Q: The target is Protein yippee-like: MAGVILPRFYGCYNCRKPVARHDDIVSKYFVAGHRKRAFLFSHVVNVVAGPKEDRRLITGVHMVADVHCSDCGKVLGWRYEKVYEEAHKYKEDKTVLVKYKIVKLDW

The starting binder is: GPRFSPEEERRIDAAFDELMDYINEAIRLAARFRAQGDEENSRFFEGIYRRLVNLLEKYGANPADYRQGAREWRAVAREMRARAAQ

Predicted starting complex, target first:
């Protein structure tokens, strides 16, 4: 097994269900609301999206849906469902997970 | 995805930590002037806060460009501090 790189997963802070891989981080330099650190991921697993809604975020109004852990239902962040400004389009279809709502799993 | 050397990763992280310090400074200034009833200054520093968060998101997605990012958020920080000194 020399040379095999095992995936580095994050899990839900409440129940540890795996929700995202470290390698799927698009940006480590994100904030969620006032002062809360967050990661932007290209892909997440084992989450359920809530209703889509327009929400005023720091960078403007975006259509987002909260994402919930599939097992315990805790809100972990949001998915960008529609981004209206070209400068922010790279976030569309990507998911923000709030840093204190996820934990490293065994790495 | 592109990988950075450990040394370059430390430099990138340090640059973004500096930006986070400016963001926190802007929040504190906005809150201070709001508590004083000074809406003009409160709105000014809220604007600084939004500009710095926009830079965080922009360069966080392209961290190889962190040197250009640092030039930009340092310019915003200079504007912030010049106003705060008035």

A: All structures and binding effects here are predictions and may be mistaken.

Q: The first variant carries Met20Gln, Val53Phe and Glu57Phe. Binder Met20 rests on target Val31 and Arg37, and Val53 on target Val31 and Ile58. Glu57 meets target Phe30 and Thr59, with a backbone hydrogen bond to Tyr90 and a salt bridge to Lys91. Would it outcompete the starting design?

A: No, plausibly it would lose badly. No reliable pose emerges, so the cause is uncertain, though phenylalanine cannot keep the salt bridge. The starting design remains the template, the best so far, on which each variant is built.

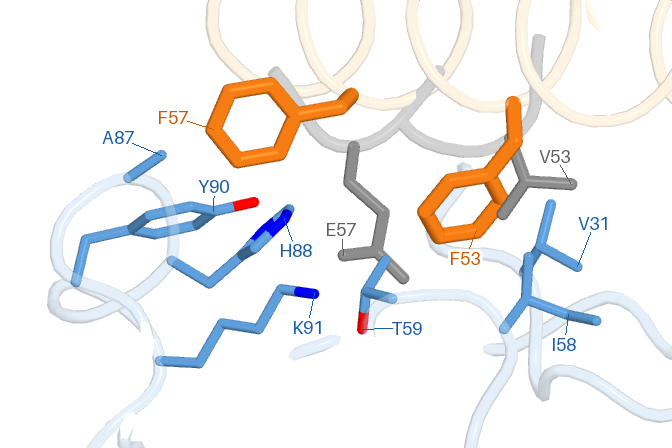
Glu57Phe and Val53Phe near target Val31, Ile58, Tyr90 and Lys91, with old side chains gray, new ones orange and target residues blue. Throughout, dashed lines are the polar contacts of just the one model drawn; the discussion ignores those that don't recur across predictions.

Q: Binder Ile12 contacts target Tyr29, Tyr49 leans on target Ile58, Arg50 grazes it, and Glu57 pairs with target Lys91. Are Ile12Met, Tyr49Leu, Arg50Val and Glu57Met likely to make the binder stickier?

A: No, likely far less sticky. The binder cannot be placed with confidence. Losing Glu57's charge is one suspect among four changes.

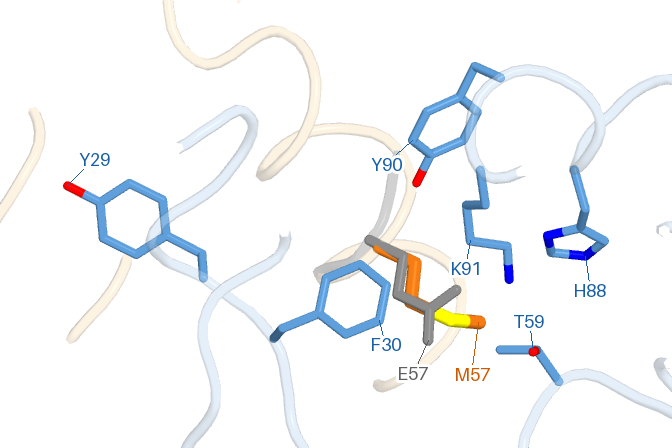
Glu57Met, overlaid on the template's pose, near target Phe30, Tyr90 and Lys91.

Q: Binder Glu9 has no stable contact, while Tyr49 lies against target Ile58. Does the Glu9Gln, Tyr49Val variant show enhanced affinity?

A: Yes, predicted affinity is enhanced, and this becomes the template. Gln9 hydrogen-bonds to target Tyr29, Val49 hardly reaches target Ile58, and binder Asp17 gains a salt bridge to target Arg37. The new polar links may outweigh the lost packing, though neither mutation is isolated.

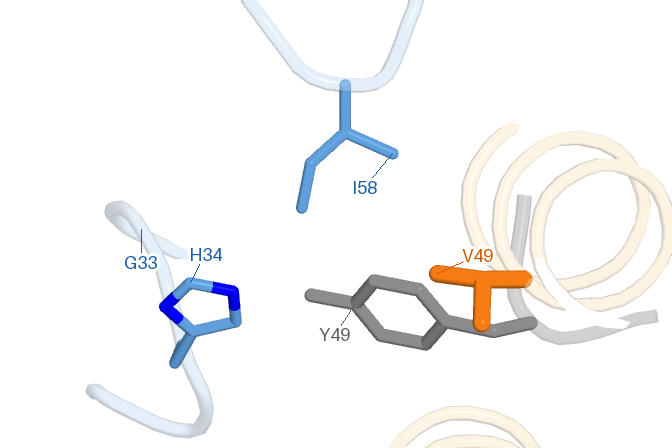
Tyr49Val beside target Gly33, His34 and Ile58.

Q: Binder Gln9 and Ile12 both engage target Tyr29, and Leu56 covers target Tyr29, Phe30 and Val31. Would a Gln9Phe, Ile12Met, Leu56Asn variant outcompete the template?

A: No, plausibly it would lose. Met12 keeps its contact, but Phe9 only skims the target. Asn56 trades its packing for a hydrogen bond to target Tyr29's backbone, probably a poor exchange on a hydrophobic patch.

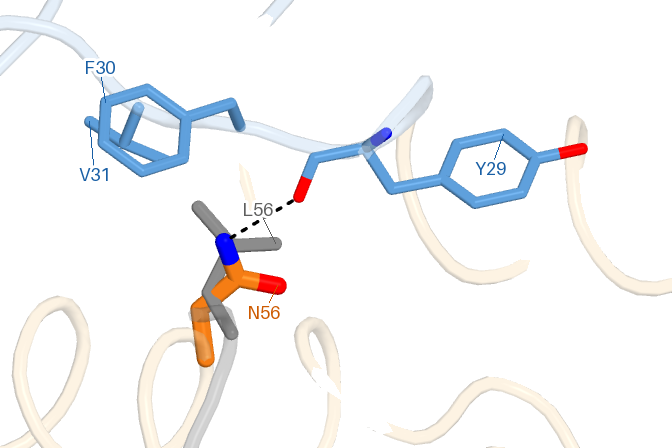
Leu56Asn against target Tyr29, Phe30 and Val31.

Q: Binder Asn24 hydrogen-bonds to target Arg35, Asn54 brushes target Thr59 and His88, Glu57 pairs with target Lys91, and loop residue Pro63 touches target Tyr29. Are Asn24Gln, Asn54Tyr, Glu57Ile and Pro63Trp likely to make the binder stickier?

A: No, likely much less sticky, with no dependable pose. The missing carboxylate or the two bulky new rings could be responsible.

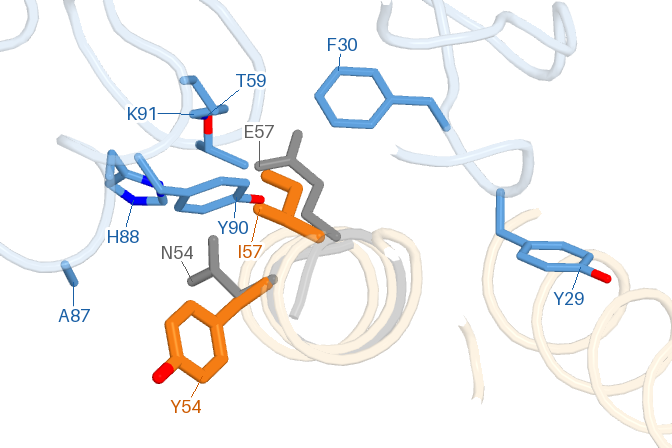
Glu57Ile and Asn54Tyr, overlaid on the template's pose, near target Thr59, His88 and Lys91.

Q: On the binder's first helix, Gln9 and Phe16 contact target Tyr29, and Asp17 pairs with target Arg37. Do Gln9Asp, Phe16Met and Asp17Tyr enhance affinity?

A: No, computed affinity is diminished. Met16 still meets target Tyr29, but Asp9 loses the hydrogen bond, and Tyr17 merely lies against target Arg37. Giving up two polar links may explain the drop.

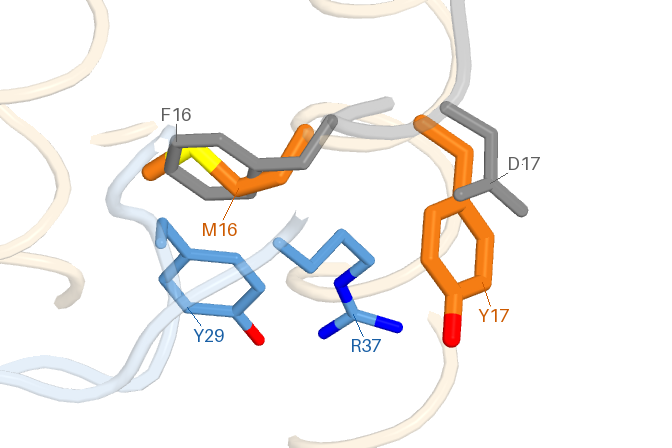
Asp17Tyr and Phe16Met with target Tyr29 and Arg37.

Q: Binder Gln9 bonds to target Tyr29, Arg50 grazes target Ile58, and Ala61 sits on target Tyr90. Would a Gln9Phe, Arg50Glu, Ala61Arg variant outcompete the template?

A: Plausibly not; they look evenly matched, so the template stays. Phe9 makes no lasting contact, Glu50 remains marginal, and Arg61 still rests on target Tyr90. Gln9's hydrogen bond may be dispensable, or its loss offset.

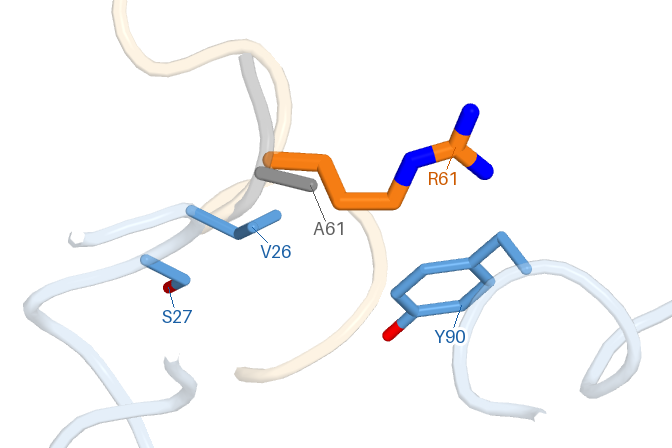
Ala61Arg near target Val26, Ser27 and Tyr90.

Q: Binder Asn54 lightly touches target Thr59 and His88, while Glu57 engages target Phe30, Tyr90 and Lys91. Are Asn54Arg and Glu57Arg likely to make the binder stickier?

A: No, likely far less sticky. There is no trustworthy pose, but Arg57 would put positive charge by target Lys91, presumably turning attraction into repulsion. Arg54 may contribute too.

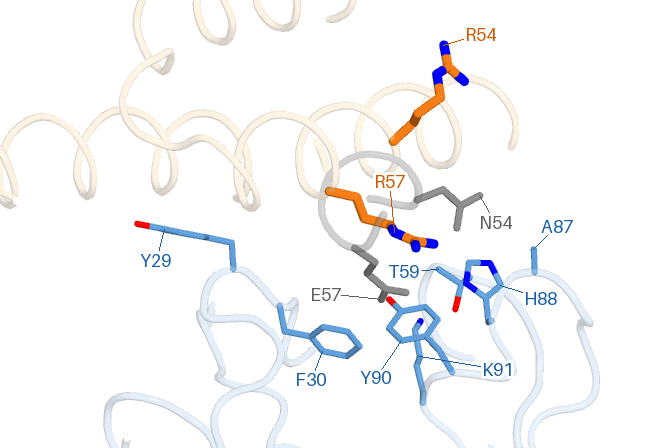
Glu57Arg and Asn54Arg near target Thr59, His88, Tyr90 and Lys91.

Q: Binder Gln9 and Asp13 hydrogen-bond to target Tyr29, Ile27 meets target His34 and Arg35, and Leu56 spans target Tyr29 to Val31. Do Gln9Lys, Asp13Leu, Ile27Thr and Leu56His enhance affinity?

A: No, it is predicted to fall sharply, and the pose is unresolved. Disturbing hydrogen bonds while making two hydrophobic contacts more polar may be too much at once.

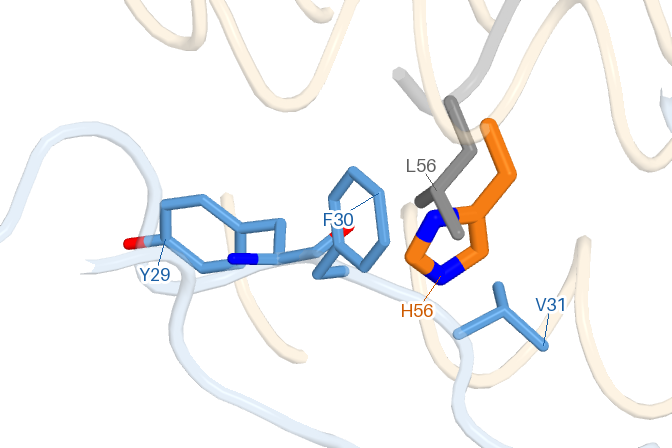
Leu56His beside target Tyr29, Phe30 and Val31.

Q: Binder Ile12 and Pro63 both nestle against target Tyr29. Would an Ile12Met, Pro63Tyr variant outcompete the template?

A: No, plausibly it would lose heavily. Met12 keeps the contact, whereas Tyr63 finds no steady partner. Proline's rigid ring may also shape the loop, though a cost from Met12 cannot be excluded.

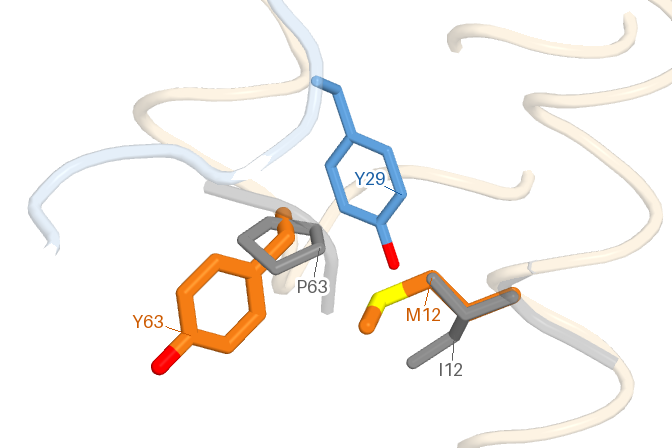
Pro63Tyr and Ile12Met around target Tyr29.

Q: Binder Leu19 has no regular contact, Met20 touches target Val31 and Arg37, Asn24 bonds to target Arg35, and Asn54 skims target Thr59 and His88. Are Leu19Ala, Met20Phe, Asn24Phe and Asn54Leu likely to make the binder stickier?

A: Yes, likely stickier, and all four enter the template. Phe20 spreads across target Tyr29, Phe30, Val31 and Arg37, Phe24 lies on target Arg35, and Leu54 settles on target Thr59. Binder Val49 now packs against target Ile58. Broader nonpolar coverage probably helps, even though binder Val53 and Leu56 release target Val31, and Glu57 loses its bond to target Tyr90.

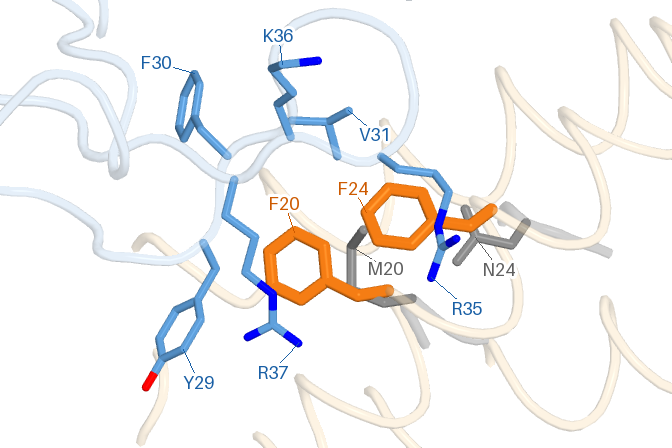
Met20Phe and Asn24Phe against target Tyr29, Phe30, Val31, Arg35 and Arg37.

Q: Binder Phe16 rests on target Tyr29, and Ile27 on target His34. Does the Phe16Met, Ile27Val variant show enhanced affinity?

A: No, predicted affinity is comparable, and the template is unchanged. Met16 holds target Tyr29, and Val27 reaches target His34 and Arg35. Both sites seem to accept another hydrophobic side chain.

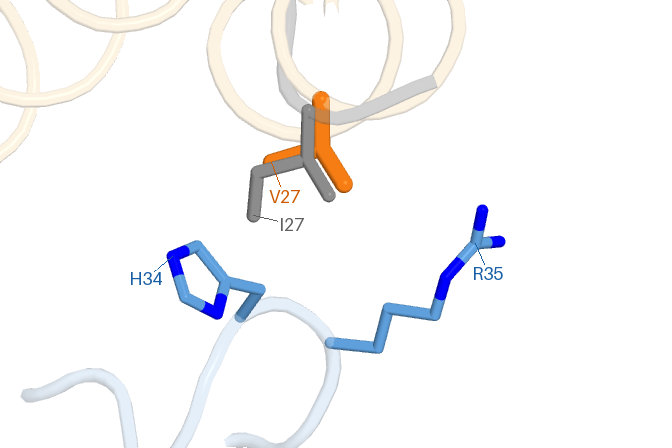
Ile27Val beside target His34 and Arg35.

Q: Binder Phe16 meets target Tyr29, Phe20 covers target Tyr29 to Val31 plus Arg37, and Phe24 meets target Arg35. Would a Phe16Leu, Phe20Gln, Phe24Glu variant outcompete the template?

A: No, plausibly it would lose by a wide margin. Leu16 keeps its contact. Gln20 hydrogen-bonds to target Arg37 but leaves Phe30 and Val31, and Glu24 scarcely reaches target Arg35 despite their opposite charges. Binder Gln9, Ile12 and Asp13 also lose interactions, suggesting that the rings help seat the whole helix.

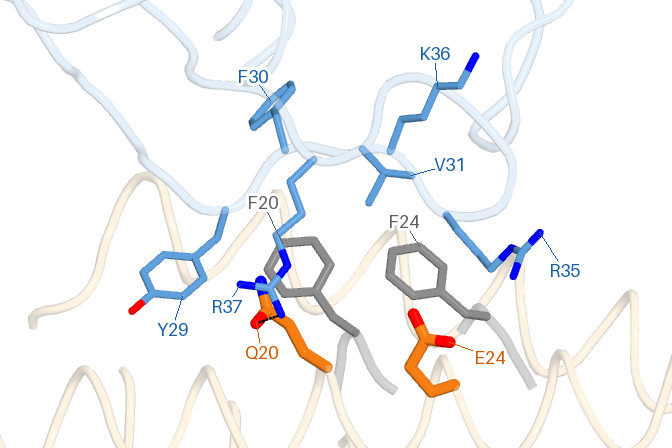
Phe20Gln and Phe24Glu near target Tyr29, Val31, Arg35 and Arg37.

Q: Binder Ala14 and Trp73 lack steady target contacts, Phe24 lies on target Arg35, and Gly60 makes a backbone hydrogen bond to target Ser27. Are Ala14Arg, Phe24Gly, Gly60Pro and Trp73Ala likely to make the binder stickier?

A: No, likely much less sticky. Gly24 and Pro60 only graze the target, and the bond to its Ser27 disappears. The fold may suffer too, since glycine and proline tend to unsettle helices and Trp73 may support the bundle.

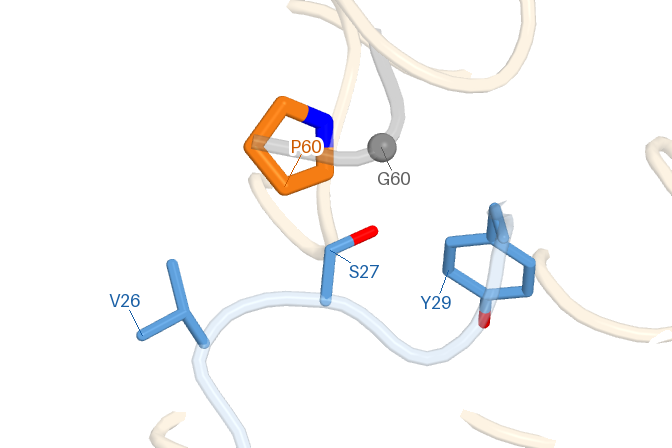
Gly60Pro near target Val26, Ser27 and Tyr29.

Q: Binder Phe16 touches target Tyr29, Phe24 touches target Arg35, and binder Arg28 sits near that same positive charge. Do Phe16Gly, Phe24Met and Arg28Ile enhance affinity?

A: No, modelled affinity is greatly diminished. Met24 retains contact and Ile28 removes the like charge, but Gly16 almost loses target Tyr29, and binder Gln9 and Asp13 each lose a polar link. Having no side chain at position 16 may loosen both packing and helix.

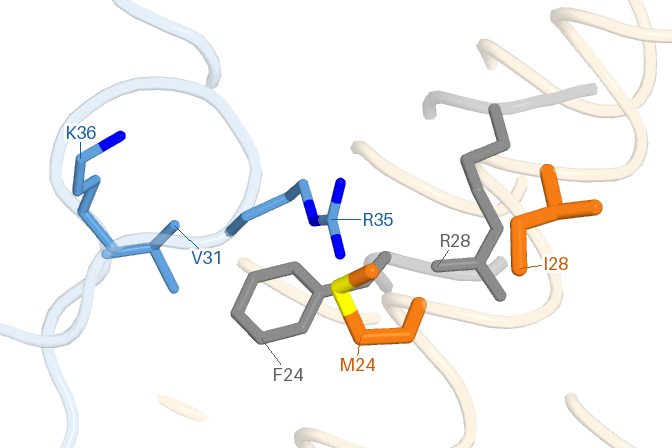
Phe24Met and Arg28Ile near target Val31, Arg35 and Lys36.

Q: Binder Ile27 contacts target His34, Ala61 contacts target Tyr90, and loop residue Asp65 has no steady partner on the target. Would an Ile27Val, Ala61Leu, Asp65Asn variant outcompete the template?

A: Yes, plausibly it would, and it becomes the template. The partners stay the same, so contacts alone do not explain the gain. Leucine may cover target Tyr90's ring more fully than alanine does.

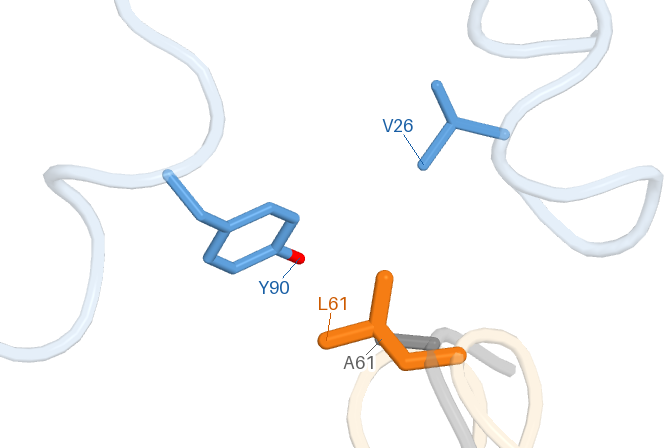
Ala61Leu beside target Val26 and Tyr90.

Q: Binder Arg28 is near target Arg35, Leu54 rests on target Thr59, and Leu56 on target Tyr29 and Phe30. Are Arg28Glu, Leu54Asn and Leu56Ala likely to make the binder stickier?

A: No, likely less sticky. All three new residues make only glancing contact, and Glu28 forms no salt bridge. Losing the leucines' packing probably outweighs any relief from repulsion.

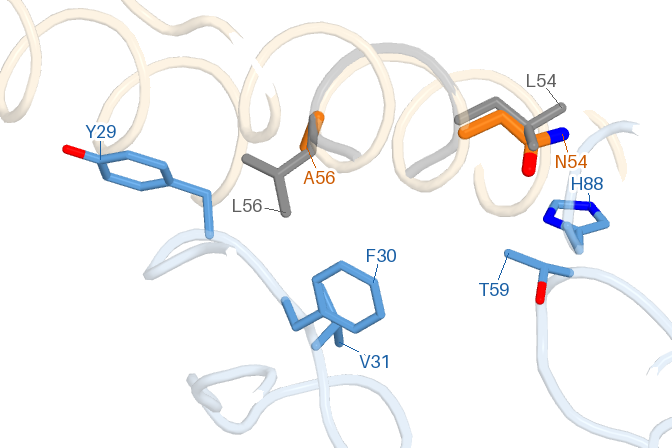
Leu56Ala and Leu54Asn near target Tyr29, Phe30, Thr59 and His88.

Q: Binder Phe20 spans target Tyr29, Phe30, Val31 and Arg37, and Leu61 sits on target Tyr90. Does the Phe20Met, Leu61Ile variant show enhanced affinity?

A: No, expected affinity is diminished. Ile61 keeps its partner, while Met20 touches target Val31, Arg35 and Arg37 but neither aromatic ring. Binder Asp13 also loses its salt bridge to target Lys28. This hints that position 20 prefers a ring, although Ile61 could share the blame.

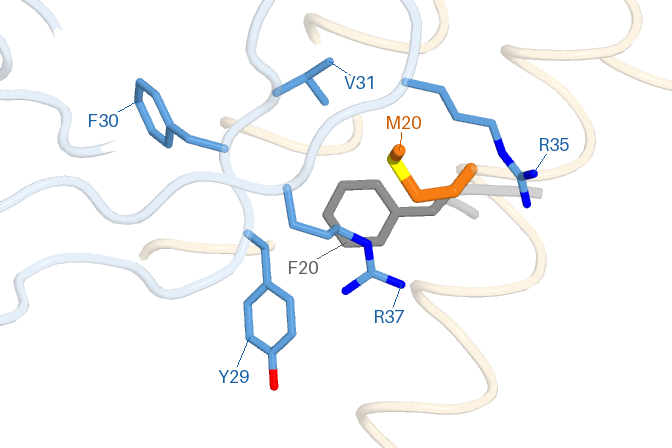
Phe20Met among target Tyr29, Phe30, Val31, Arg35 and Arg37.

Q: Binder Gly1 has no stable contact, Phe16 meets target Tyr29, Arg28 neighbours target Arg35, and Val53 meets target Ile58. Would a Gly1Lys, Phe16Met, Arg28Tyr, Val53Leu variant outcompete the template?

A: No, plausibly it would fall far behind. Lys1 and Tyr28 find no steady partner, and Met16 keeps its own. Leu53 adds target Val31, but binder Leu54, Leu56 and Gly60 lose their links to target Thr59, Phe30 and Ser27, respectively. The larger side chain may nudge the second helix out of place.

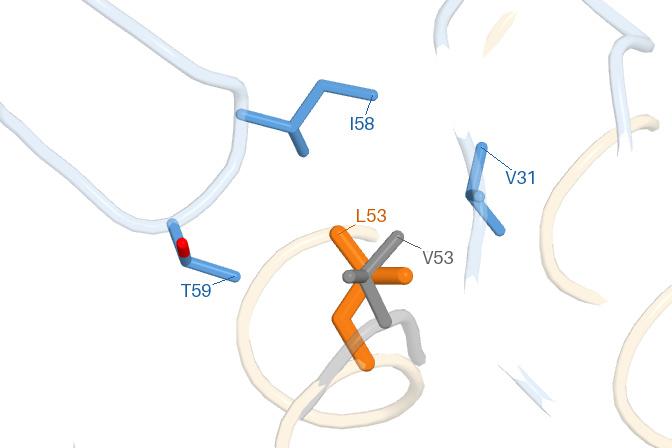
Val53Leu beside target Val31, Ile58 and Thr59.

Q: Which design comes out best overall?

A: The template carrying Glu9Gln, Leu19Ala, Met20Phe, Asn24Phe, Ile27Val, Tyr49Val, Asn54Leu, Ala61Leu and Asp65Asn. It is predicted to bind far better than the start, with a confidently modelled interface.

Its sequence is: GPRFSPEEQRRIDAAFDEAFDYIFEAVRLAARFRAQGDEENSRFFEGIVRRLVLLLEKYGLNPANYRQGAREWRAVAREMRARAAQ

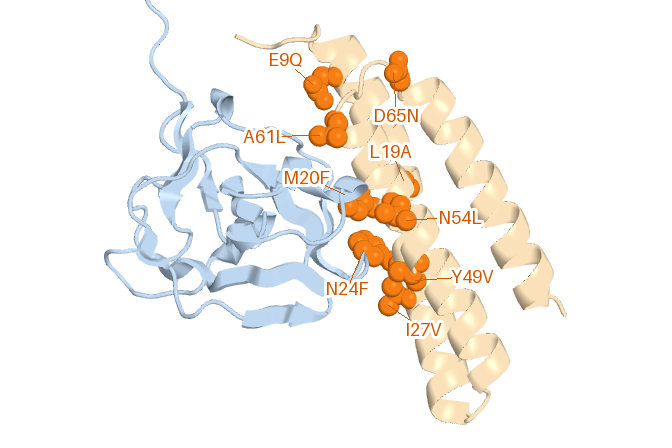
The whole final complex, with the target pale blue, the binder pale orange and side chains that differ from the start as orange spheres.

Q: What does this target want from a binder?

A: The predictions favor hydrophobic coverage of target Tyr29, Phe30 and Val31, edged by polar links. Mutations always come in groups here, so each position's preference is an inference.

On the binder's first helix, that means aromatic rings at 20 over that patch and at 24 against target Arg35, hydrophobic side chains at 12 and 16 for target Tyr29, and valine or isoleucine at 27 for target His34. Binder Asp13 and Asp17 complement target Lys28 and Arg37, while Gln9 offers target Tyr29 a hydrogen bond.

On the second helix, they favor compact valines at 49 and 53 against target Ile58, and leucines at 54 for target Thr59, 56 for target Tyr29 and Phe30, and 61 for target Tyr90. Glutamate at 57 pairs with target Lys91, and every variant replacing it is predicted to bind far worse.

The predictions also argue against polar residues at 20 or 56, glycine at 16 or 24, extra bulk at 53, proline in place of Gly60, and large aromatics in place of Pro63.